# Editing an antibody Fv against a Paenibacillus helix-turn-helix protein

The starting design is an antibody Fv set against a helix-turn-helix domain-containing protein from Paenibacillus.

Target: MQTDIGQPELQSLLLLMYRNFPDVVNIDQLCVMLGNISTKTAYKLLQAERIQHFKIGRIYKIPKIYIIEYLATVINGTSPSSFHTLPH

Starting design: VH: EVKLVESGGGLVQPGGSRKLSCAASGFTFDDYNMAWVRQAPGKGPEWVAFIGYDGSAKYYADTVTGRFTISRENAKNTLYLEMSSLRSEDTAMYYCARKLGMSGLRGPLDYWGQGTSVTVSS VL: DVVMTQTPLSLPVSLGDQASISCRSSQSLLYFFGINYLHWYLQKPGQSPKLLIYKASNRFSGVPDRFSGSGSGTDFTLKISRVEAEDLGVYFCSQSLYEPWTFGGGTKLEIK

This is the structural model for those sequences.
Amino acid sequence: MQTDIGQPELQSLLLLMYRNFPDVVNIDQLCVMLGNISTKTAYKLLQAERIQHFKIGRIYKIPKIYIIEYLATVINGTSPSSFHTLPH
Amino acid sequence: EVKLVESGGGLVQPGGSRKLSCAASGFTFDDYNMAWVRQAPGKGPEWVAFIGYDGSAKYYADTVTGRFTISRENAKNTLYLEMSSLRSEDTAMYYCARKLGMSGLRGPLDYWGQGTSVTVSS
Amino acid sequence: DVVMTQTPLSLPVSLGDQASISCRSSQSLLYFFGINYLHWYLQKPGQSPKLLIYKASNRFSGVPDRFSGSGSGTDFTLKISRVEAEDLGVYFCSQSLYEPWTFGGGTKLEIK
Repeated sequence: MQTDIGQPELQSLLLLMYRNFPDVVNIDQLCVMLGNISTKTAYKLLQAERIQHFKIGRIYKIPKIYIIEYLATVINGTSPSSFHTLPH
Repeated sequence: EVKLVESGGGLVQPGGSRKLSCAASGFTFDDYNMAWVRQAPGKGPEWVAFIGYDGSAKYYADTVTGRFTISRENAKNTLYLEMSSLRSEDTAMYYCARKLGMSGLRGPLDYWGQGTSVTVSS
Repeated sequence: DVVMTQTPLSLPVSLGDQASISCRSSQSLLYFFGINYLHWYLQKPGQSPKLLIYKASNRFSGVPDRFSGSGSGTDFTLKISRVEAEDLGVYFCSQSLYEPWTFGGGTKLEIK
């Protein structure tokens, strides 16, 4: 049986799940939040523009809200893009 | 002042090729994702291609996939669109445009060039 | 693809009138954090499009406050409180939520 979580409920759940992460994370924290993915995979996601971010110098800064947005897209399967997931 | 200037259009026979250029000034070019958008006469705009600020992300409309290539030279503040296997339906004004915001796919195109015309006719 | 439908196709007005342009999307443009990925552009005769309103209701820099955007989900409206001659041209809505990003067919604002 499938369970579809509505977008407001999913947003609240993800915010609660990740409440102990700072509002802006670095690449290592992004890796942890996405299920302990490699830094190579995390950089590919950022470079593909699938997770909104900014840079200070060469350092990636990723607002937690954009990570939650990405996760919600993946969980609900709502993005029409061919880059929903990266190969491992 | 943000400025985008397209060049390289013209008359082309079906099956031909063209390379469009867009010279950017007035902003830090390599901070911005860029797009090509075309507009056939009397029609609404149609998104053609998107490129990330470092050139690694590239996305294309299905109507041009396999025939068009977007690229950029950040050292020269220049965006490119290489077009091959041109068809009559590719006839349009081609605009270079900047995406609002430093990253991401979602968001409007905040500045557009004046466009360069491509006419595909036998 | 998300279809963007604009009404009316042509909107004749007198200078100083209020104008109202409708845009409907085939899918909801409301997304995470209450953001609608709907944008409005003006293309004056012989010019390229210029951004007016982004994310449904935010005026872009330099856009006069007589322009306002409203709506959510699938139904959006652009209003011009007092039409001036410089406002004439074709108005386009667009969406940036679903690939491919799509535009409406346009609404021509013209003098009666």

Every verdict on binding here rests on how well a predicted structure's interface scores, so structures and outcomes alike are computed, not measured. Numbering is sequential along each chain. Binder residues carry VH or VL, and all others belong to the target.

VH gathers around the target's Glu49 loop: VH Asn33 hydrogen-bonds to Glu49, while VH Phe50, VH Tyr53 and VH Leu105 pack against it. VL's CDR-L1 lies on helices bearing Gln11, Ile65 and Glu69. Salt bridges join VH Arg106 to Glu69 and VL Glu99 to Arg50.

## VH Ser103→Val + VH Leu105→Ile + VL Tyr31→Asn

In CDR-H3, VH Ser103 hydrogen-bonds to the His53 backbone, and VH Leu105 rests on Glu49 and Arg50. VL Tyr31 packs on Glu69 and bonds to Thr73. What happens when all three change?

The candidate ranks far worse than the start, with no reliable pose. Lost hydroxyls or awkward branching could be responsible, but the edits cannot be separated.

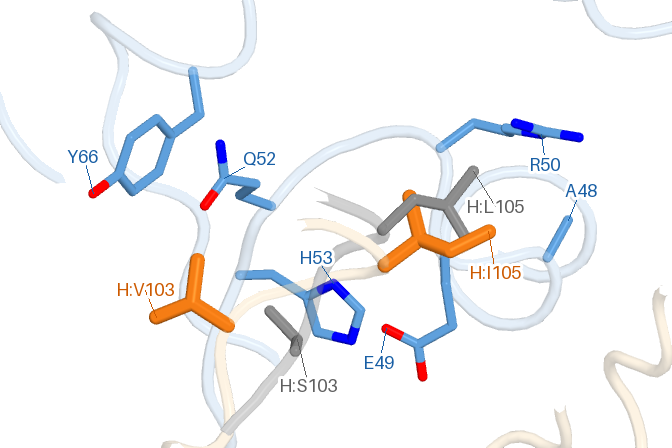
VH Ser103→Val and VH Leu105→Ile near Glu49, Arg50 and His53, with old side chains gray, new ones orange and target residues blue. Throughout, dashed lines are the polar contacts of just the one model drawn; only those that persist from model to model count as bonds in the text.

## VH Tyr59→Gln

VH Tyr59, in CDR-H2, hydrogen-bonds to Arg50 and the Ala48 backbone and packs on Arg50. How much does it matter?

The ranking hardly moves. Glutamine only grazes Ser82, but VH Ser56 gains a bond to the Gln47 backbone and VH Ser103 one to Glu49, perhaps compensating. The start is kept.

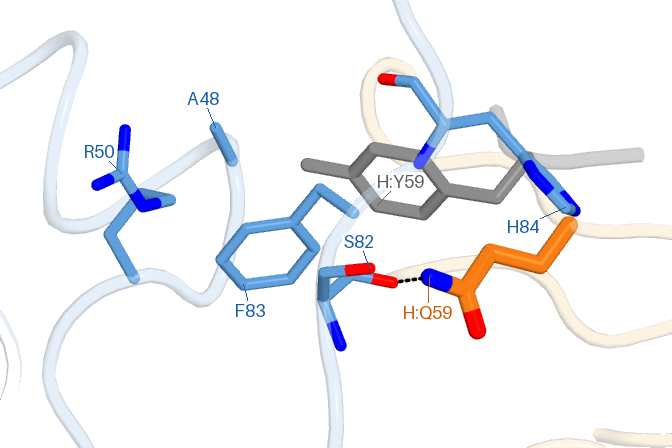
VH Tyr59→Gln near Ala48, Arg50 and Ser82.

## VL Phe33→Leu

VL Phe33 packs on Gln11 and Ile65, and its backbone bonds to Gln11. How does a smaller hydrophobic residue compare?

It scores level with the start, which stays. Leucine keeps only Ile65, but VL Phe32 now touches Ile65 too, possibly offsetting the loss.

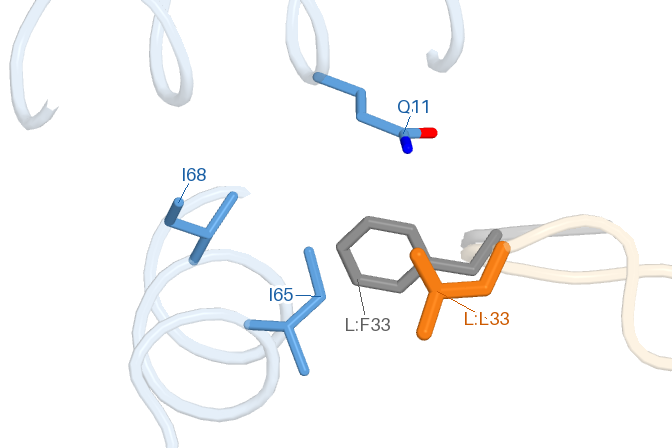
VL Phe33→Leu beside Gln11, Ile65 and Ile68.

## VH Tyr59→Asp + VL Tyr31→Lys

These tyrosines contact Ala48 and Arg50, and Glu69 and Thr73, respectively. What if each takes a charge opposite to its charged neighbour's?

The pair is predicted to destabilize the complex and is dropped. No trustworthy pose emerges, so complementary charges on paper are apparently not enough.

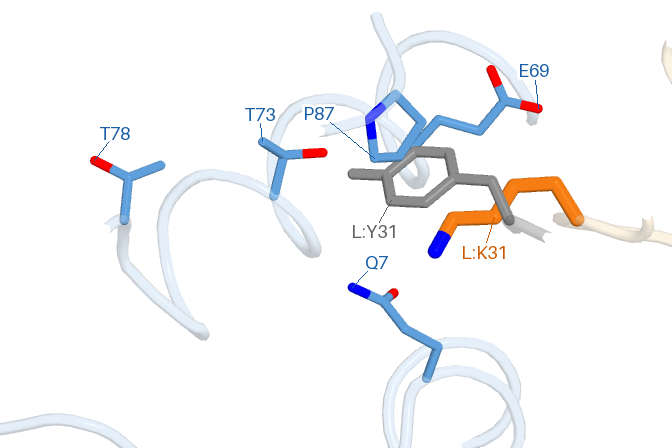
VL Tyr31→Lys near Glu69 and Thr73.

## VH Tyr59→His + VL Tyr98→Ser

VH Tyr59 holds Ala48 and Arg50, while VL Tyr98, in CDR-L3, leans on Pro80. What follows from shrinking both?

The candidate roughly ties with the start and is not adopted. Neither new residue makes lasting contact, and the pose shifts, bringing VH Asp54 and VH Ser56 onto Gln47. Both tyrosines appear replaceable.

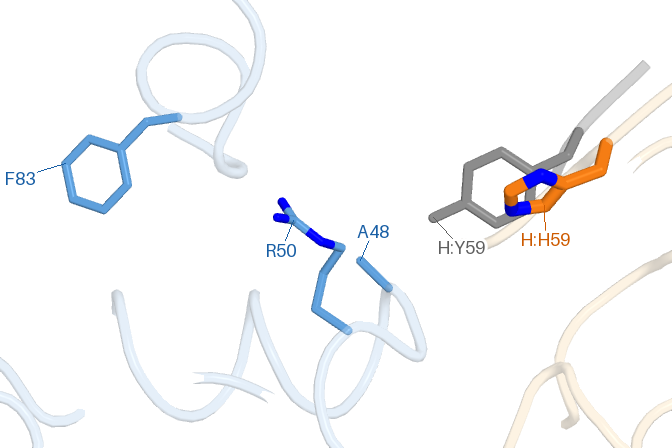
VH Tyr59→His near Ala48, Arg50 and Phe83.

## VH Asn33→Tyr

VH Asn33, in CDR-H1, packs and hydrogen-bonds against Glu49. How does an aromatic ring fare here?

It scores far below the start, without a dependable pose. A broad, rigid ring may not fit among the residues already surrounding Glu49.

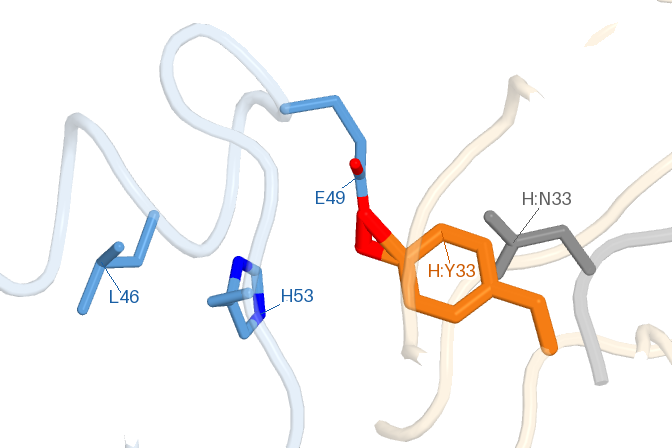
VH Asn33→Tyr beside Leu46, Glu49 and His53.

## VH Ser56→Tyr + VL Phe33→Gln

VH Ser56 just brushes Gln47, whereas VL Phe33 covers Gln11 and Ile65. What does adding one ring and removing another do?

This candidate ranks better and becomes the best design so far. VH Tyr56 packs on Gln47 and Ala48, VH Asp54 gains a bond to Gln47, and VL Gln33 retains Ile65. Wider coverage of the Gln47 helix is a plausible cause, though neither edit is isolated.

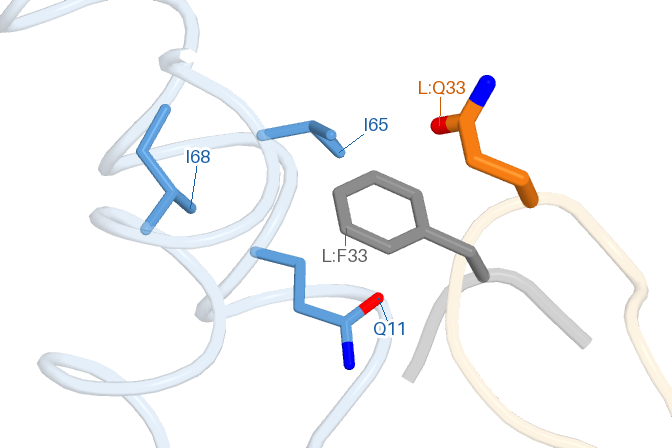
VL Phe33→Gln beside Gln11, Ile65 and Ile68.

## VH Asn33→Arg + VH Met102→Val + VL Tyr98→Gln

VH Asn33 bonds to Glu49, VH Met102 skims Phe54, and VL Tyr98 now has no persistent contact. Where does this combination land?

It is predicted to stabilize the complex, and all three edits carry forward. VH Arg33 forms a salt bridge with Glu49 and reaches the His53 backbone. VH Val102 packs on Phe54, while VL Gln98 only grazes Pro80.

The pose shifts: VH Ser103 leaves His53, and VH Asp30 gains a backbone bond to Lys55 and a salt bridge with Arg58. Flexible, positive arginine plausibly suits Glu49 where tyrosine did not, but the credit belongs to the set.

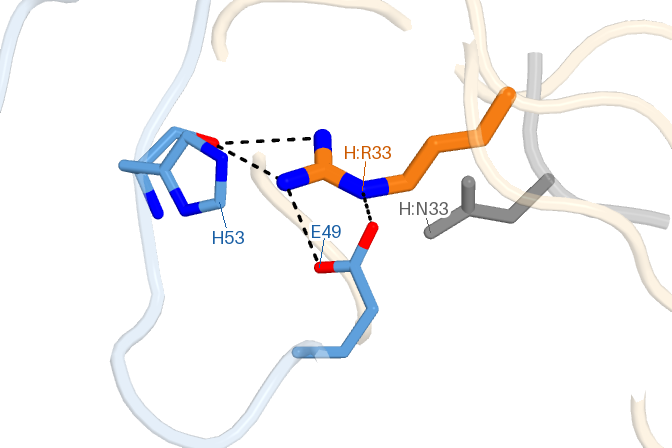
VH Asn33→Arg beside Glu49 and His53.

## VH Asp30→Glu + VH Arg106→Ala + VL Glu99→Trp

VH Asp30 pairs with Arg58, VH Arg106 engages Gln52 and Glu69, and VL Glu99 contacts Ser81, Ser82 and Phe83. What comes of replacing these charged residues?

The result falls far below the best design so far. VH Glu30 makes no stable contact, VH Ala106 touches Phe83, and VL Trp99 rests on Ser82. The new packing probably cannot repay the lost salt bridges and hydrogen bonds.

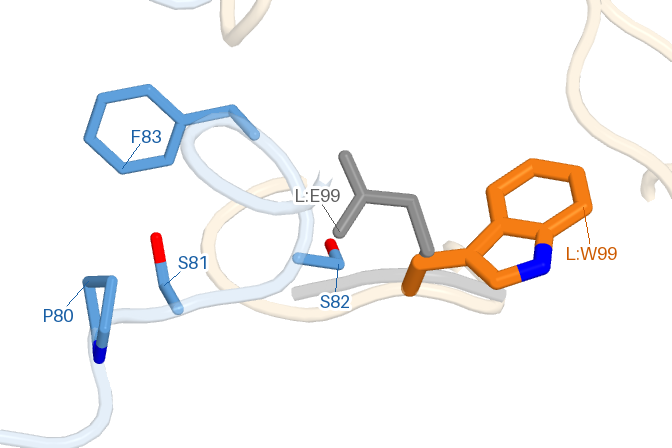
VL Glu99→Trp beside Ser81, Ser82 and Phe83.

## VH Leu105→Thr

VH Leu105 now packs on Glu49 and Phe83. What does a small polar residue do there?

It ranks worse, so leucine stays. Threonine keeps both partners and adds hydrogen bonds to Gln52, yet VH Asp30 loses Lys55 and Arg58. A local gain may come at the cost of seating elsewhere.

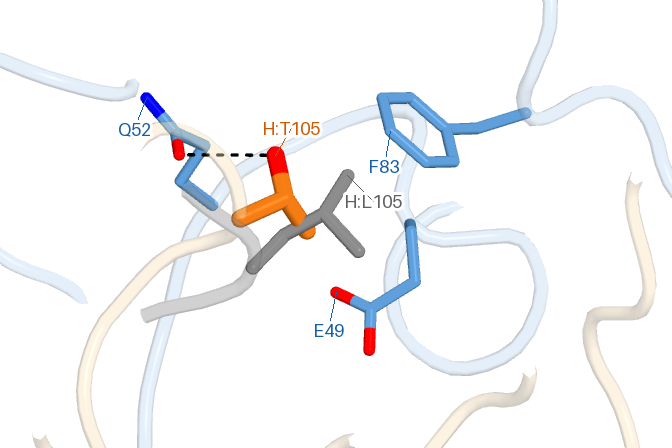
VH Leu105→Thr among Glu49, Gln52 and Phe83.

## VH Leu105→Phe + VH Arg106→Gln + VL Leu97→Phe

VH Leu105 touches Glu49 and Phe83, VH Arg106 holds Gln52 and Glu69, and VL Leu97 sits on Pro80. How do larger rings and a neutral amide compare?

They score below the best design so far. VH Phe105 trades Phe83 for Gln52, VH Gln106 bonds to Gln52 but lacks the Glu69 salt bridge, and VL Phe97 loses Pro80. VH Asp30 also disengages, and any of these losses could contribute.

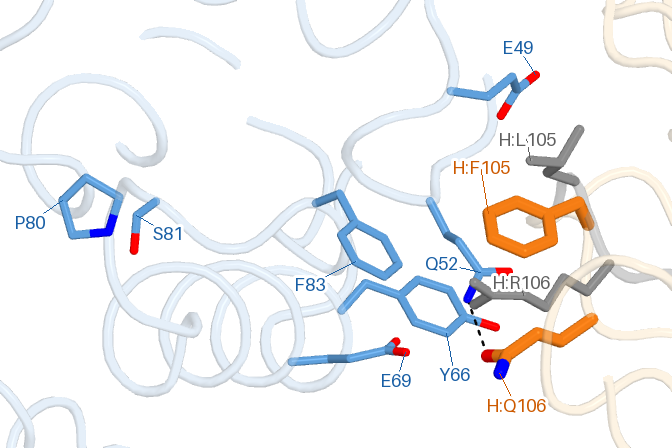
VH Leu105→Phe and VH Arg106→Gln near Glu49, Gln52, Glu69 and Phe83.

## VL Tyr31→Phe + VL Trp101→Asp

VL Tyr31 packs on Glu69 and Pro80, and VL Trp101 on Phe83. What is the effect of changing both aromatics?

The prediction is a strongly destabilized complex. VL Phe31 keeps only Glu69, VL Asp101 leaves the target, and VH Asp30 lets go. Replacing a large ring with a charge near Phe83 looks costly, although the missing hydroxyl may matter too.

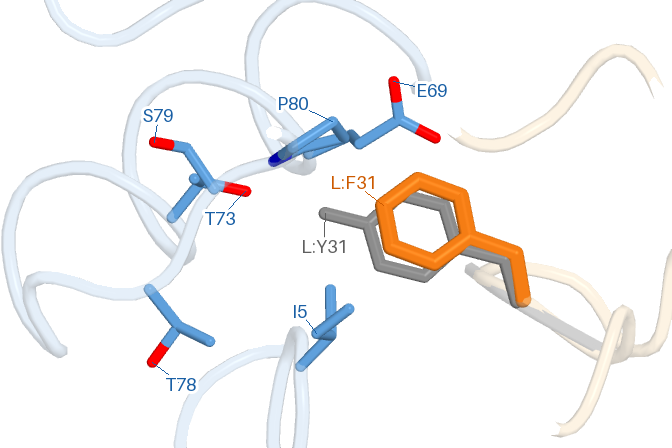
VL Tyr31→Phe near Glu69, Thr73 and Pro80.

## VH Tyr53→Gln + VL Leu97→Tyr + VL Glu99→Thr

VH Tyr53 bonds to His53 and packs on it, Lys55 and Tyr60. VL Leu97 and VL Glu99 contact the loop from Pro80 to Phe83. How does the interface respond?

The candidate ranks far worse. The pose moves, VH Gln53 barely reaches Glu49 and His53, and neither new VL residue holds the target. Giving up packing on both chains at once probably explains the drop.

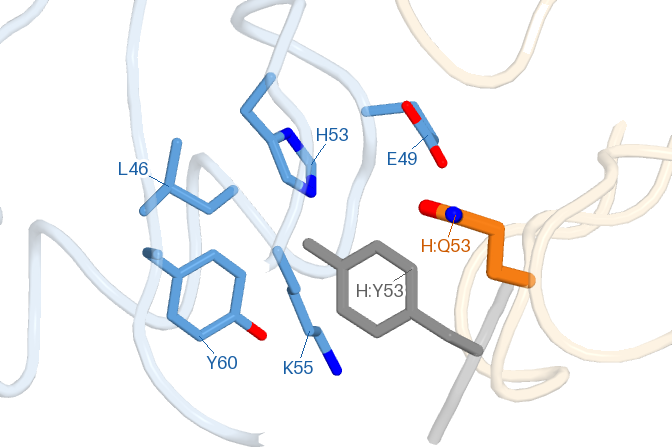
VH Tyr53→Gln near Glu49, His53, Lys55 and Tyr60.

## VL Tyr37→Phe

VL Tyr37, in CDR-L1, now makes only glancing contact with Gln52. Does its hydroxyl matter?

Removing it makes the design rank worse, so tyrosine remains. Phenylalanine brushes Tyr66, and VH Asp30 again loses its partners. The hydroxyl may help position the Fv, but the local contacts do not explain the result.

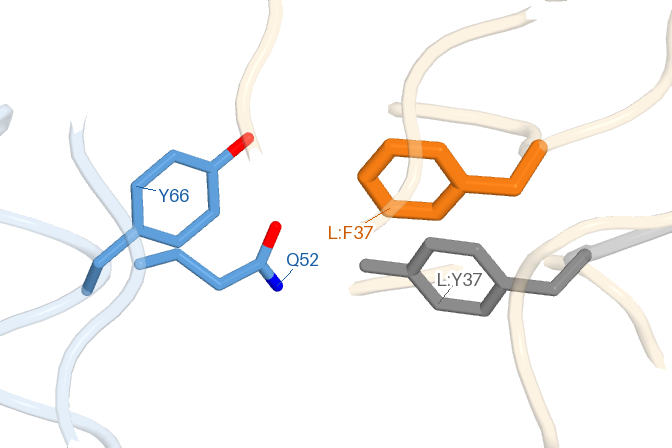
VL Tyr37→Phe near Gln52 and Tyr66.

## VL Gln33→Phe

VL Gln33 now hydrogen-bonds to Gln11 and packs on Ile65. What happens when the original residue returns?

The candidate scores above the best design so far and is kept. Phenylalanine bonds to Gln11 through its backbone and packs on Gln11, Leu15, Ile65 and Ile68. VL Tyr37 gains a bond to Gln52, and VL Lys55 one to Tyr66. The ring likely covers this hydrophobic patch better than an amide, suggesting that the earlier gain came from VH Tyr56.

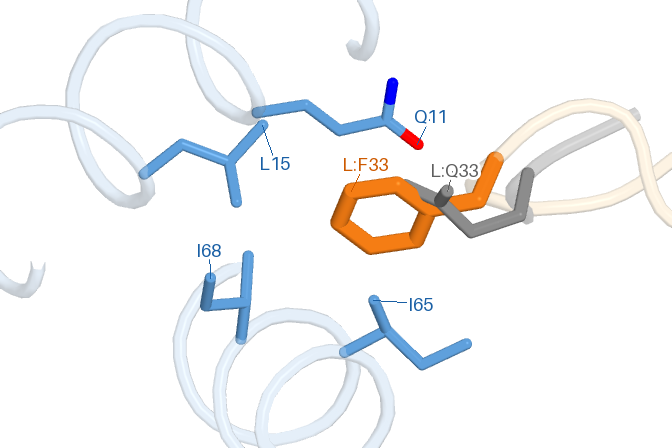
VL Gln33→Phe among Gln11, Leu15, Ile65 and Ile68.

## What this target wants

The best design overall carries VH Asn33→Arg + VH Ser56→Tyr + VH Met102→Val + VL Tyr98→Gln. It ranks far better than the start, with a confidently predicted interface.

Final design: VH: EVKLVESGGGLVQPGGSRKLSCAASGFTFDDYRMAWVRQAPGKGPEWVAFIGYDGYAKYYADTVTGRFTISRENAKNTLYLEMSSLRSEDTAMYYCARKLGVSGLRGPLDYWGQGTSVTVSS VL: DVVMTQTPLSLPVSLGDQASISCRSSQSLLYFFGINYLHWYLQKPGQSPKLLIYKASNRFSGVPDRFSGSGSGTDFTLKISRVEAEDLGVYFCSQSLQEPWTFGGGTKLEIK

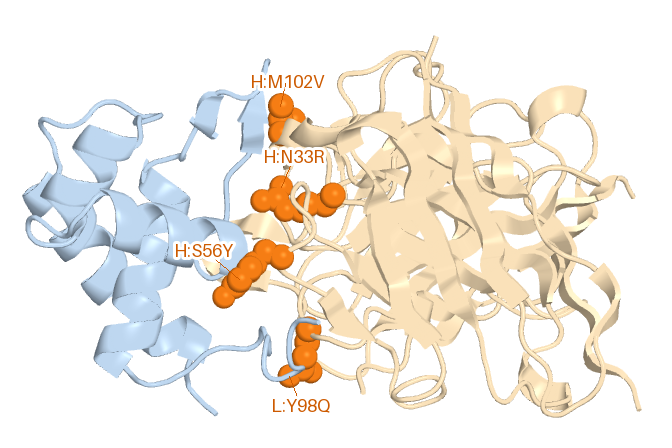
The final complex, with the target pale blue, the binder pale orange and side chains that differ from the start as orange spheres.

The predictions favor matched charges in VH: VH Arg33 against Glu49, VH Asp30 against Arg58, and VH Arg106 against Glu69. Around these, they favor aromatic packing from VH Tyr53 on His53 and Lys55, and from VH Tyr56 on Gln47 and Ala48. Aliphatic VH Val102 and VH Leu105 meet Phe54 and Phe83.

In VL, they favor a hydrophobic residue at position 33, with phenylalanine preferred to glutamine, and the hydroxyl of VL Tyr37. VL Tyr31, VL Leu97, VL Glu99 and VL Trp101 seem worth keeping, though each was changed only alongside other residues. VH 59 and VL 98 look more tolerant.

The predictions argue against tyrosine at VH 33, threonine at VH 105, and edits that gain local contacts while releasing VH Asp30 from Arg58.